# Tuning a minibinder against a 4-oxalocrotonate tautomerase-like protein

The target is a bacterial 4-oxalocrotonate tautomerase-like domain-containing protein.

Target sequence: MPYLQLDVPNHYPVEVKRGLAHRLGEKYARIMQTTPELVTVAFRELGEGGLWCCSAGEPEPAALLSCDIRRGRPPEQRAELAQALIDACVETLGLRSDRLAVEFTQHTSDEMYRAGRGWGTEWTPAEATNAA

Starting binder sequence: MSQEEMEDFGDQFSREELEKMAEAYLAMAQSDNGKNNPEGRAAAMRRYAQLMGYLERNAGASDEERLRRRERRRAQ

The two are predicted to dock like this:
Amino acid sequence: MPYLQLDVPNHYPVEVKRGLAHRLGEKYARIMQTTPELVTVAFRELGEGGLWCCSAGEPEPAALLSCDIRRGRPPEQRAELAQALIDACVETLGLRSDRLAVEFTQHTSDEMYRAGRGWGTEWTPAEATNAA
Amino acid sequence: MSQEEMEDFGDQFSREELEKMAEAYLAMAQSDNGKNNPEGRAAAMRRYAQLMGYLERNAGASDEERLRRRERRRAQ
């Protein structure tokens, strides 16, 4: 259900991407108090010159992490997640932390559908307690 | 990555998968991109070293033994 997309101006070996996907899923599950088996991670490898930060000086190469998540998690929890995901990407891929931004898009339960199960449910504090 | 985190990470992959990951990190560090990106090269070399250290410490344990011990740890 949660969808994490990393846009990068480079290409990486599949084995490196596999390991990072595992790390991102585990960090998401821990911080959002859920299981990693529902997390989807995508890599959009745009290649050299494919993504830029438009600064006041010259544009610089940059990366973007887009997170499509369930609505209801407070801003403090989302900030903790963003930092953990940034740290994992920086450590694994050698990206610059000051050139990697995180963007959230939040969805209600009736915006995520799975065959055989139907629509998702709203996130609740009781759900987070049970995940512990 | 802590050593505890590295052991948990490594226990869920086959030896062959971990070796391919280590080789991929070494190749990244030695590529033209790695040569022109010192932070990226350093990160790749750190991950390479972590994986190789894991493989050496666990040379006597089968893939199945490592997966089972991970499952036991998570059940506690």

Every verdict on binding comes from a prediction, and the structures too are computed rather than measured.

## Loops and helix faces

Is the binder mutation Asn37 to Gln, at a loop position that grazes the target's Gly94, tolerated without loss of predicted affinity? Yes, predicted affinity is about unchanged, and the starting design remains the template, the best design so far and the basis of the next candidate. Gln37 brushes the target's Arg96 instead, and trading one faint contact for another probably matters little.

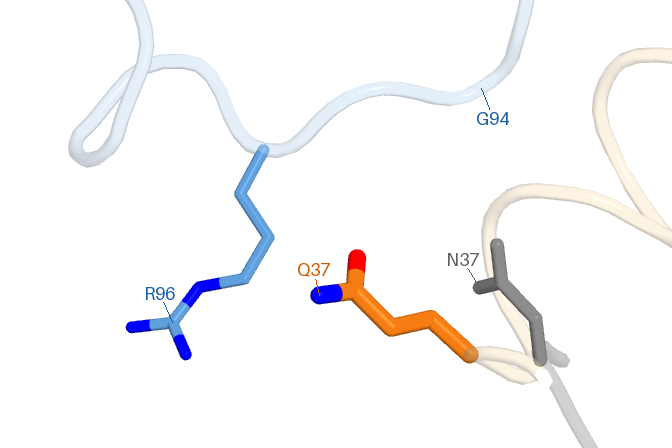
Binder Asn37 to Gln beside target Gly94 and Arg96, with the old side chain in gray, the new one in orange and target residues in blue. Each close-up shows one of several predicted models, with close polar atoms joined by dashes; the description keeps to bonds found in a majority of the models.

The binder's Phe13 rests against the target's Arg18 and His22, while its Asn33, in another loop, just reaches target Asn10. Do Phe13 to Tyr and Asn33 to Ser make the binder stick better? No, predicted binding is worse. The candidate cannot be placed reliably on the target, so contacts offer no explanation, and either mutation could be responsible.

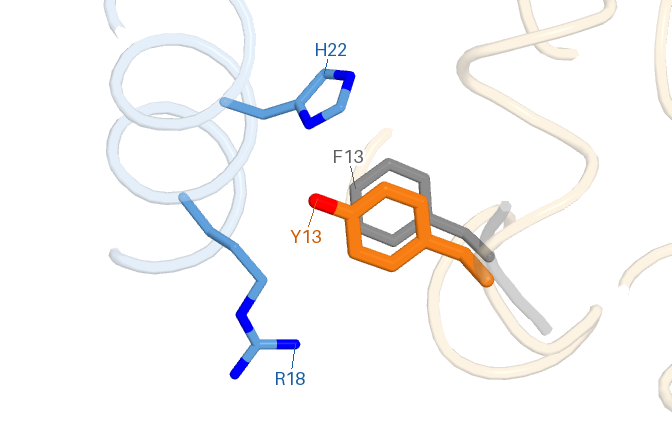
Binder Phe13 to Tyr, with target Arg18 and His22.

Ala43, on the binder's third helix, lightly touches the target's Val90, Glu91 and Gly94. Would Ala43 to Tyr be a gain or a loss for binding? A predicted loss. No dependable bound structure emerges, so it is only a guess that the long phenol side chain needs more room than this spot offers.

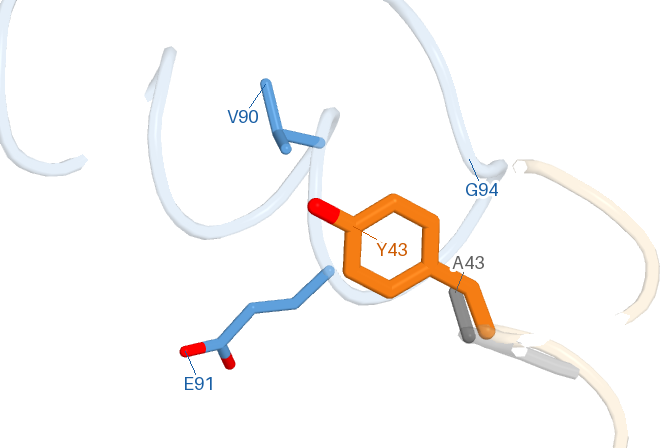
Binder Ala43 to Tyr, with target Val90, Glu91 and Gly94.

Met21, on the binder's second helix, lies against the target's Glu15, while Gln50, on its third, has no lasting contact. Would Met21 to Arg with Gln50 to Asp tighten or loosen the grip? The modelled grip loosens, and the starting design stays the template. The binding pose is uncertain. Both mutations add a charged group, which can be costly to bury, but neither is tested alone.

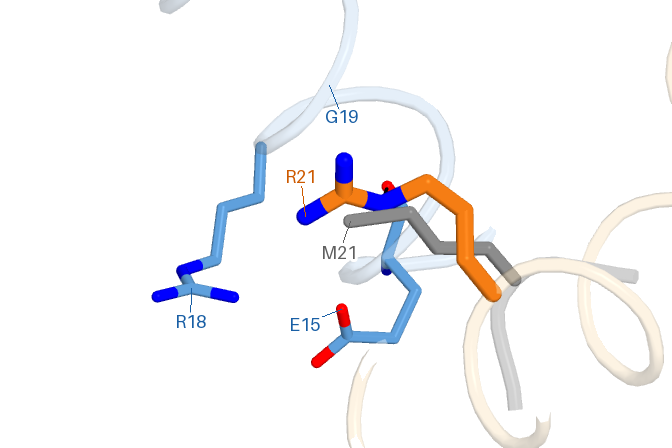
Binder Met21 to Arg, with target Glu15, Arg18 and Gly19.

## Along the target from Tyr12 to Glu26

Gln12, on the binder's first helix, makes only glancing contact with the target's His22. Is the candidate with Gln12 to Ala a worse binder than the template? No, it is predicted to bind far better, and it becomes the template. Ala12 still only skims His22, and the binder's Asp8 now sits near the like-charged target Glu26, so the contacts do not explain the gain. Alanine favors helices and may steady this one, or its small size may let neighboring residues settle.

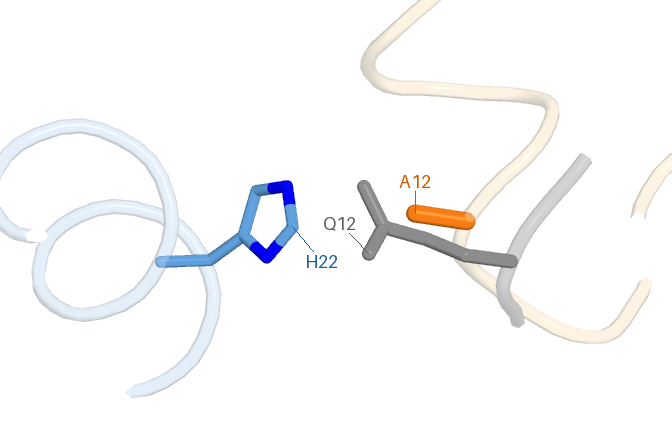
Binder Gln12 to Ala, with target His22.

Met28, on the binder's second helix, nestles against the target's Tyr12, Pro13 and Val16, and Arg74, on its fourth, forms a salt bridge with target Glu26. With Met28 to Ile and Arg74 to Thr, does predicted binding go up, go down or stay flat? Down, by a wide margin. Ile28 reaches only Pro13, and Thr74 makes no stable contact. Both the reduced nonpolar packing and the missing charge pair could contribute.

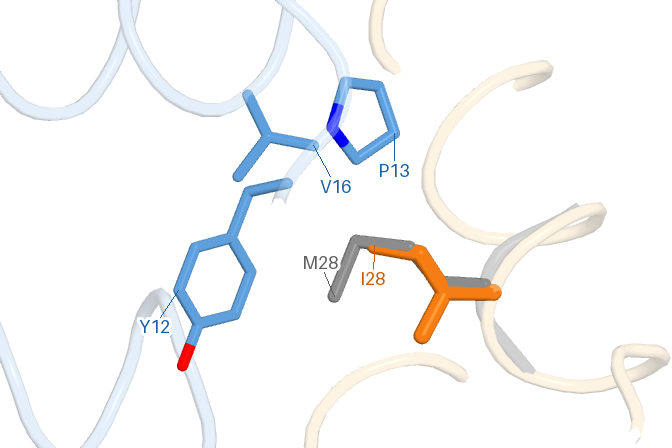
Binder Met28 to Ile, with target Tyr12, Pro13 and Val16.

On the binder's first helix, Phe9 lies across the target's Gly19, His22 and Arg23, and Ala12 skims that same histidine. Are Phe9 to Tyr and Ala12 to Gln tolerated together? No, much of the predicted affinity is lost, and no trustworthy pose remains. Restoring glutamine undoes a large gain and might account for the drop by itself, leaving the effect of the tyrosine hydroxyl unknown.

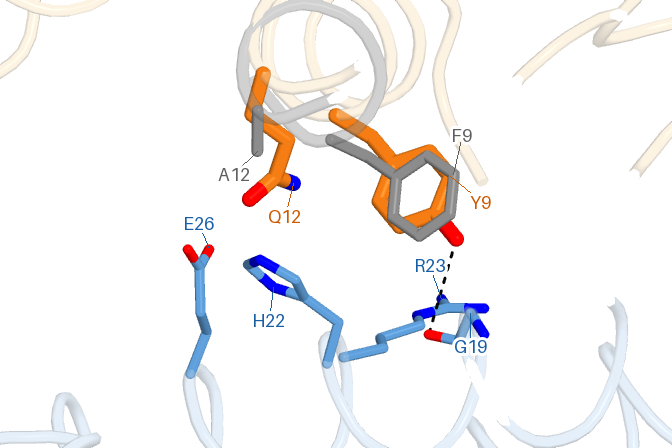
Binder Phe9 to Tyr and Ala12 to Gln, with target Gly19, His22, Arg23 and Glu26.

Glu17, on the binder's second helix, leans on the target's Arg18 and forms a salt bridge with it. Does Glu17 to Asp help the binder stick? No, computed binding stays roughly where it was, and the template keeps Glu17. The shorter Asp17 holds the salt bridge but gives up the packing, while binder Met21 picks up target Arg18 and binder Met28 picks up target Leu93. Keeping the negative charge may be what counts here.

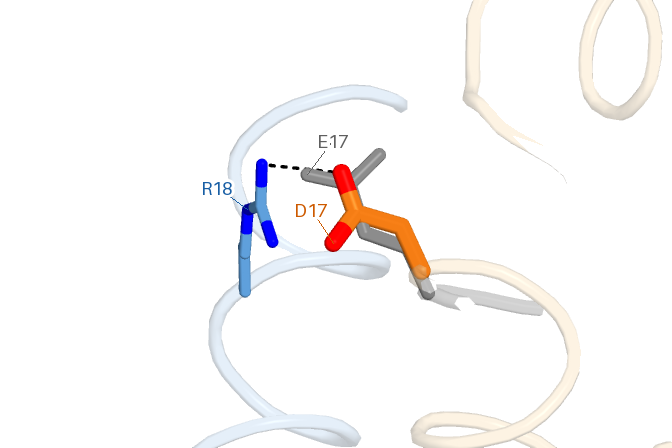
Binder Glu17 to Asp, with target Arg18.

The binder's Phe9 covers target Gly19, His22 and Arg23, and its Met28 covers target Tyr12, Pro13 and Val16. Would Phe9 to Ser with Met28 to Tyr be a gain or a loss? A large predicted loss, with no reliable placement on the target. Serine removes a broad nonpolar surface, and tyrosine puts a rigid ring in place of a flexible chain. Either change could spoil the fit.

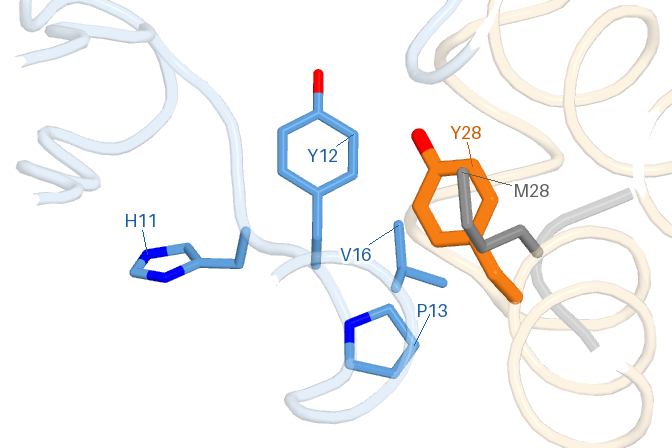
Binder Met28 to Tyr, with target His11, Tyr12, Pro13 and Val16.

## Around the target's Leu93 and His22

Tyr25, on the binder's second helix, contacts the target's Val16 and Thr92, while Gly34, in the following loop, has no steady partner. Would Tyr25 to His with Gly34 to Tyr tighten or loosen the grip? The predicted grip tightens, and both mutations join the template.

His25 keeps only the Val16 contact, while Tyr34 lies against target Leu93 and hydrogen bonds to its backbone. The binder's Asn33 and Asn37 gain hydrogen bonds to the backbone of target His11 and Gly94, respectively. Binder Met21 also reaches target Gly19, although binder Met1 loses its backbone hydrogen bond to target Glu91. A better anchored loop is a plausible reason, but the credit belongs to the pair.

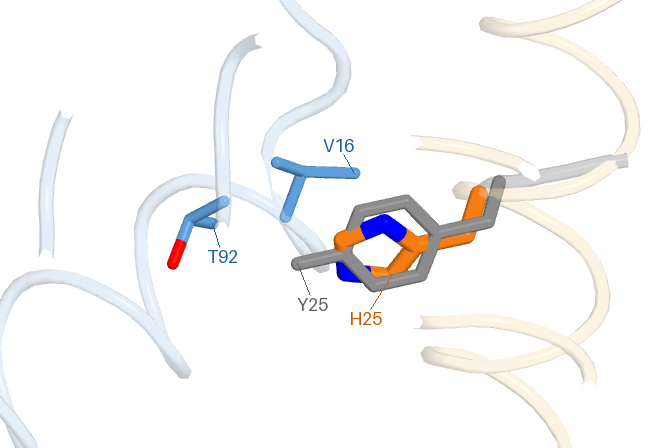
Binder Tyr25 to His, with target Val16 and Thr92.

The binder's Ala43 still only brushes target Val90, Glu91 and Gly94. Does Ala43 to His make a worse binder than the template? No, it is expected to bind about the same, and alanine stays. His43 sits more fully against those residues, but the cost of taking a polar ring out of water may cancel the benefit. Some bulk evidently fits here, although the larger tyrosine fares poorly in the starting design.

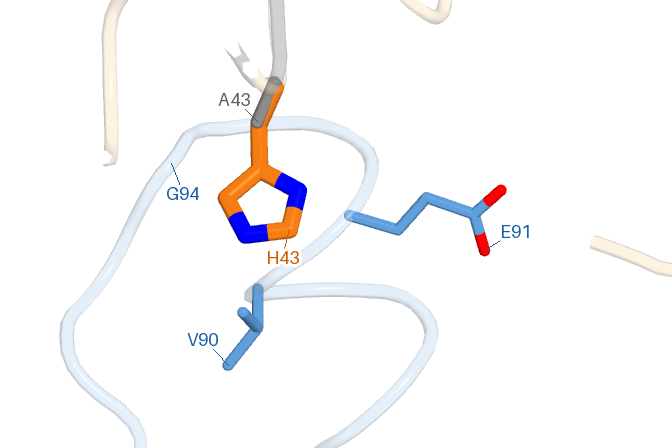
Binder Ala43 to His, with target Val90, Glu91 and Gly94.

Back on the binder's first helix, Phe9 spans target Gly19, His22 and Arg23, with Ala12 at the edge of His22. Do Phe9 to Ser and Ala12 to Lys send predicted binding up, send it down or leave it flat? Sharply down. Ser9 retains just a faint touch on His22, and Lys12 now rests against that residue. Losing the aromatic ring is a likely cause, though replacing the small alanine may also cost something.

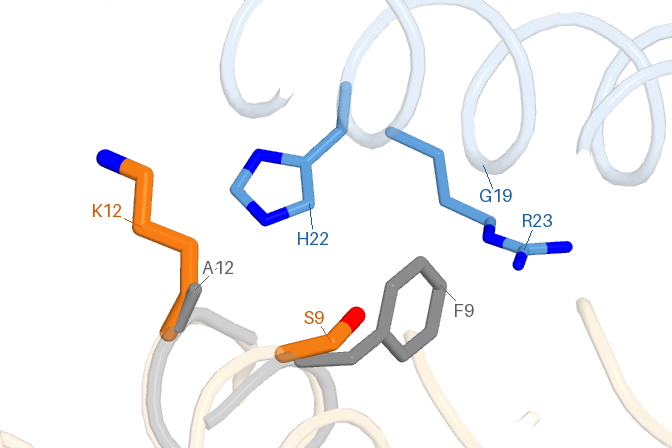
Binder Phe9 to Ser and Ala12 to Lys, with target Gly19, His22 and Arg23.

## The binder's middle loop and its flanking helices

The binder's Asn33 touches target Asn10 and hydrogen bonds to the backbone of target His11, while Arg70, on its fourth helix, pairs with the charge of target Glu26. Are Asn33 to Glu and Arg70 to Tyr tolerated? No, predicted affinity falls. Glu33 keeps only the backbone bond, and Tyr70 hydrogen bonds to Glu26 and leans on target His22. Binder Tyr34 stops packing against target Leu93, and binder Asn37 loses its bond to target Gly94. A shifted loop or the lost salt bridge could be responsible.

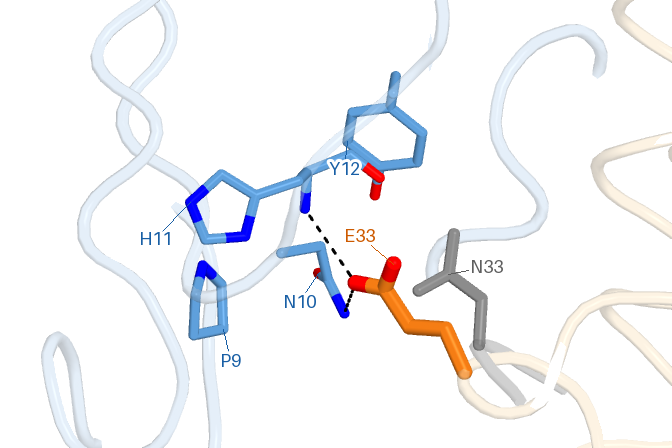
Binder Asn33 to Glu, with target Pro9, Asn10, His11 and Tyr12.

The binder's Met28 fits against target Tyr12, Pro13 and Val16, near where its Asn33 meets target Asn10 and His11. Do Met28 to Tyr and Asn33 to Ser make the binder stick better? No, modelled binding is far worse. Tyr28 misses Val16, Ser33 has no lasting contact, and the binder's Tyr34 and Asn37 lose their holds on target Leu93 and Gly94. The ring may push the loop away, or serine may be too short to secure it.

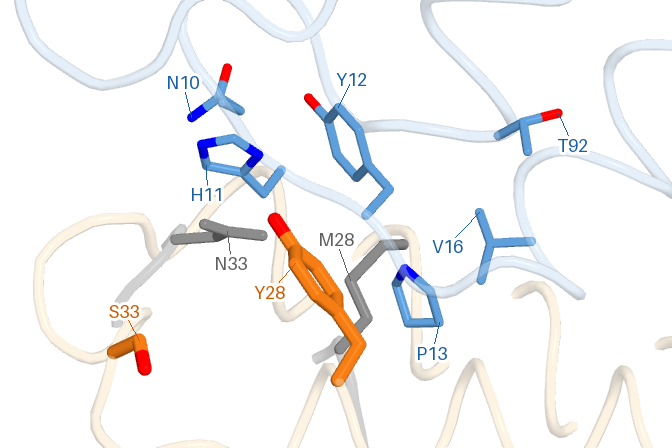
Binder Met28 to Tyr and Asn33 to Ser, with target Asn10, His11, Tyr12, Pro13, Val16 and Thr92.

The binder's Tyr34 holds target Leu93 through packing and a backbone hydrogen bond, and its Ala43 grazes target Val90, Glu91 and Gly94. Would Tyr34 to Gly with Ala43 to Ser be a gain or a loss? A predicted loss. Gly34 has no steady contact, and the binder's Asn33 and Asn37 lose their bonds to the target backbone. New hydrogen bonds from binder Ser43 and Met1 to target Glu91, and packing of binder Arg47 against target Thr92, do not compensate. This suggests that Tyr34 organizes the loop, though serine's share is unknown.

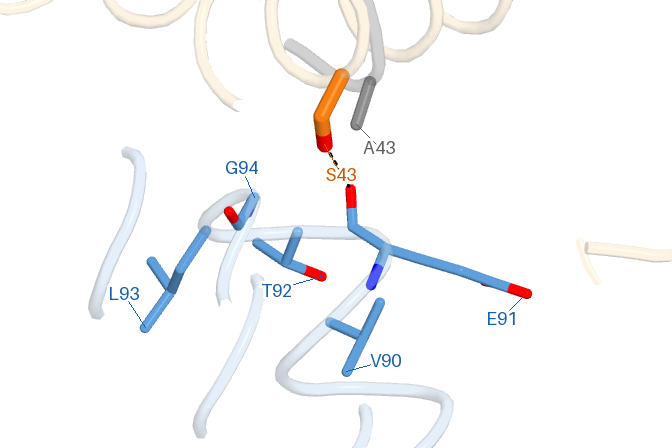
Binder Ala43 to Ser, with target Val90, Glu91, Thr92, Leu93 and Gly94.

Would Asn33 to Tyr alone, where the binder meets target Asn10 and the His11 backbone, tighten or loosen the grip? The computed grip loosens. Tyr33 keeps the backbone bond and spreads over target Asn10, His11 and Tyr12, and binder His25 reaches target Thr92. However, binder Met28 loses target Tyr12, and binder Tyr34 no longer packs against target Leu93. The ring seems to gain its contacts at its neighbors' expense.

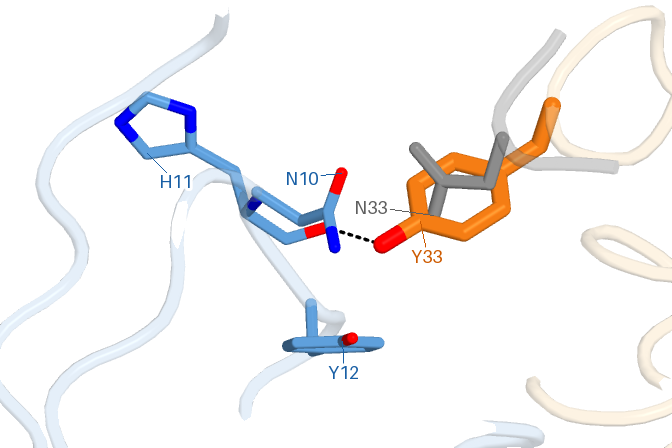
Binder Asn33 to Tyr, with target Asn10, His11 and Tyr12.

The template still has Asn33 against target Asn10 and His11, and its Arg47, on the third helix, lies near the target's similarly positive Arg23. Is the binder worse after Asn33 to Met and Arg47 to Met? No, it is predicted to bind better, and this candidate becomes the template.

Met33 gives up the backbone bond and settles on target Tyr12, while Met47 lies against target Glu91. Binder His25 gains target Thr92, binder Tyr34 shifts its packing from target Leu93 to Gly94, and binder Met21 leaves target Gly19. Relief of charge repulsion and a flexible nonpolar contact in the loop may both help, but their effects cannot be separated.

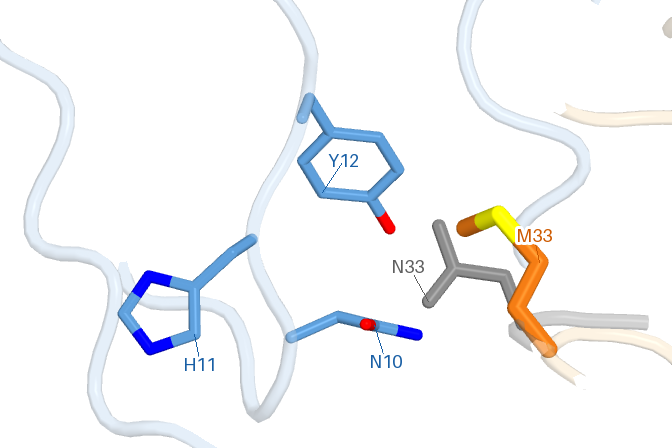
Binder Asn33 to Met, with target Asn10, His11 and Tyr12.

Lys20, on the binder's second helix, rests on target Glu15, and Gly40, on its third, just reaches target Gly94. With Lys20 to Arg and Gly40 to Leu, is predicted binding up, down or flat? Down, so the template stands. Arg20 adds a salt bridge to Glu15 but approaches the target's positive Arg18. Leu40 presses on Gly94, and binder Met21 regains target Gly19. Meanwhile binder Met33 loses target Tyr12, and binder Tyr34 and Asn37 lose Gly94. Crowding of the loop, charge repulsion or both may outweigh the additions.

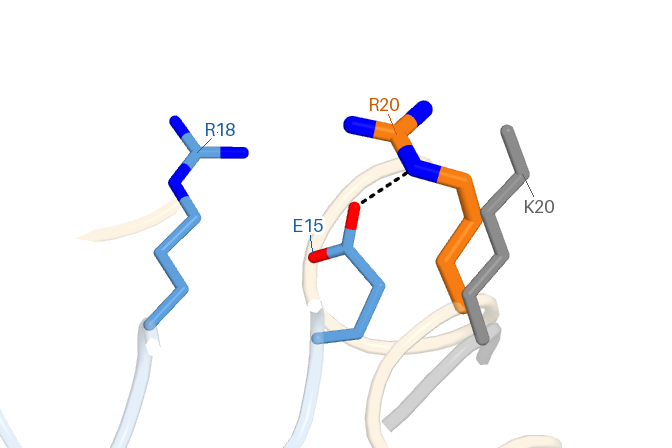
Binder Lys20 to Arg, with target Glu15 and Arg18.

## The whole interface

The best design carries Gln12 to Ala, Tyr25 to His, Asn33 to Met, Gly34 to Tyr and Arg47 to Met. It is predicted to bind far better than the start, with a confidently modelled interface.

Final binder sequence: MSQEEMEDFGDAFSREELEKMAEAHLAMAQSDMYKNNPEGRAAAMRMYAQLMGYLERNAGASDEERLRRRERRRAQ

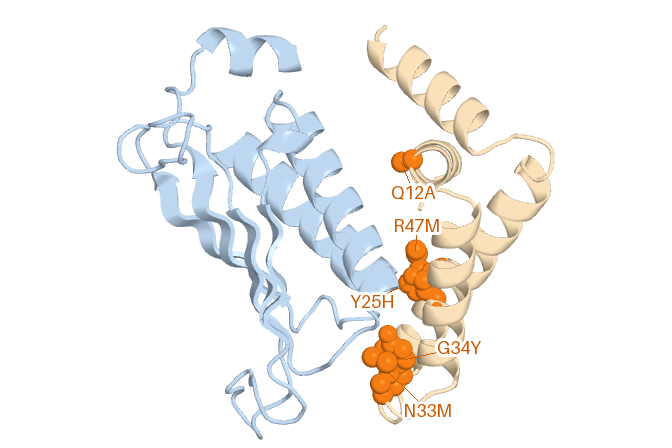
The final complex, with the target in pale blue, the binder in pale orange and side chains that differ from the start as orange spheres.

The predictions favor a nonpolar core, with binder Phe9 and Phe13 against the target helix around His22, and a flexible binder Met28 against target Tyr12, Pro13 and Val16. Every candidate that changes one of these binder residues fares worse, though always alongside another mutation. The clearest single preference is for alanine over glutamine at binder position 12.

In the binder's middle loop, the predictions favor Met33 on target Tyr12, with Tyr34 and Asn37 bonded to the target backbone at Leu93 and Gly94, accompanied by the binder's His25 and an uncharged Met47. Around this core, the favored design pairs opposite charges: binder Glu5 with target Arg23 and Lys27, an acidic binder residue 17 with target Arg18, and binder Arg70 and Arg74 with target Glu26.

The predictions argue against tyrosine at binder positions 33 and 43, and suggest caution with positive charges near target Arg18 and Arg23. They also discourage adding bulk that makes a new contact while pulling the middle loop off the target.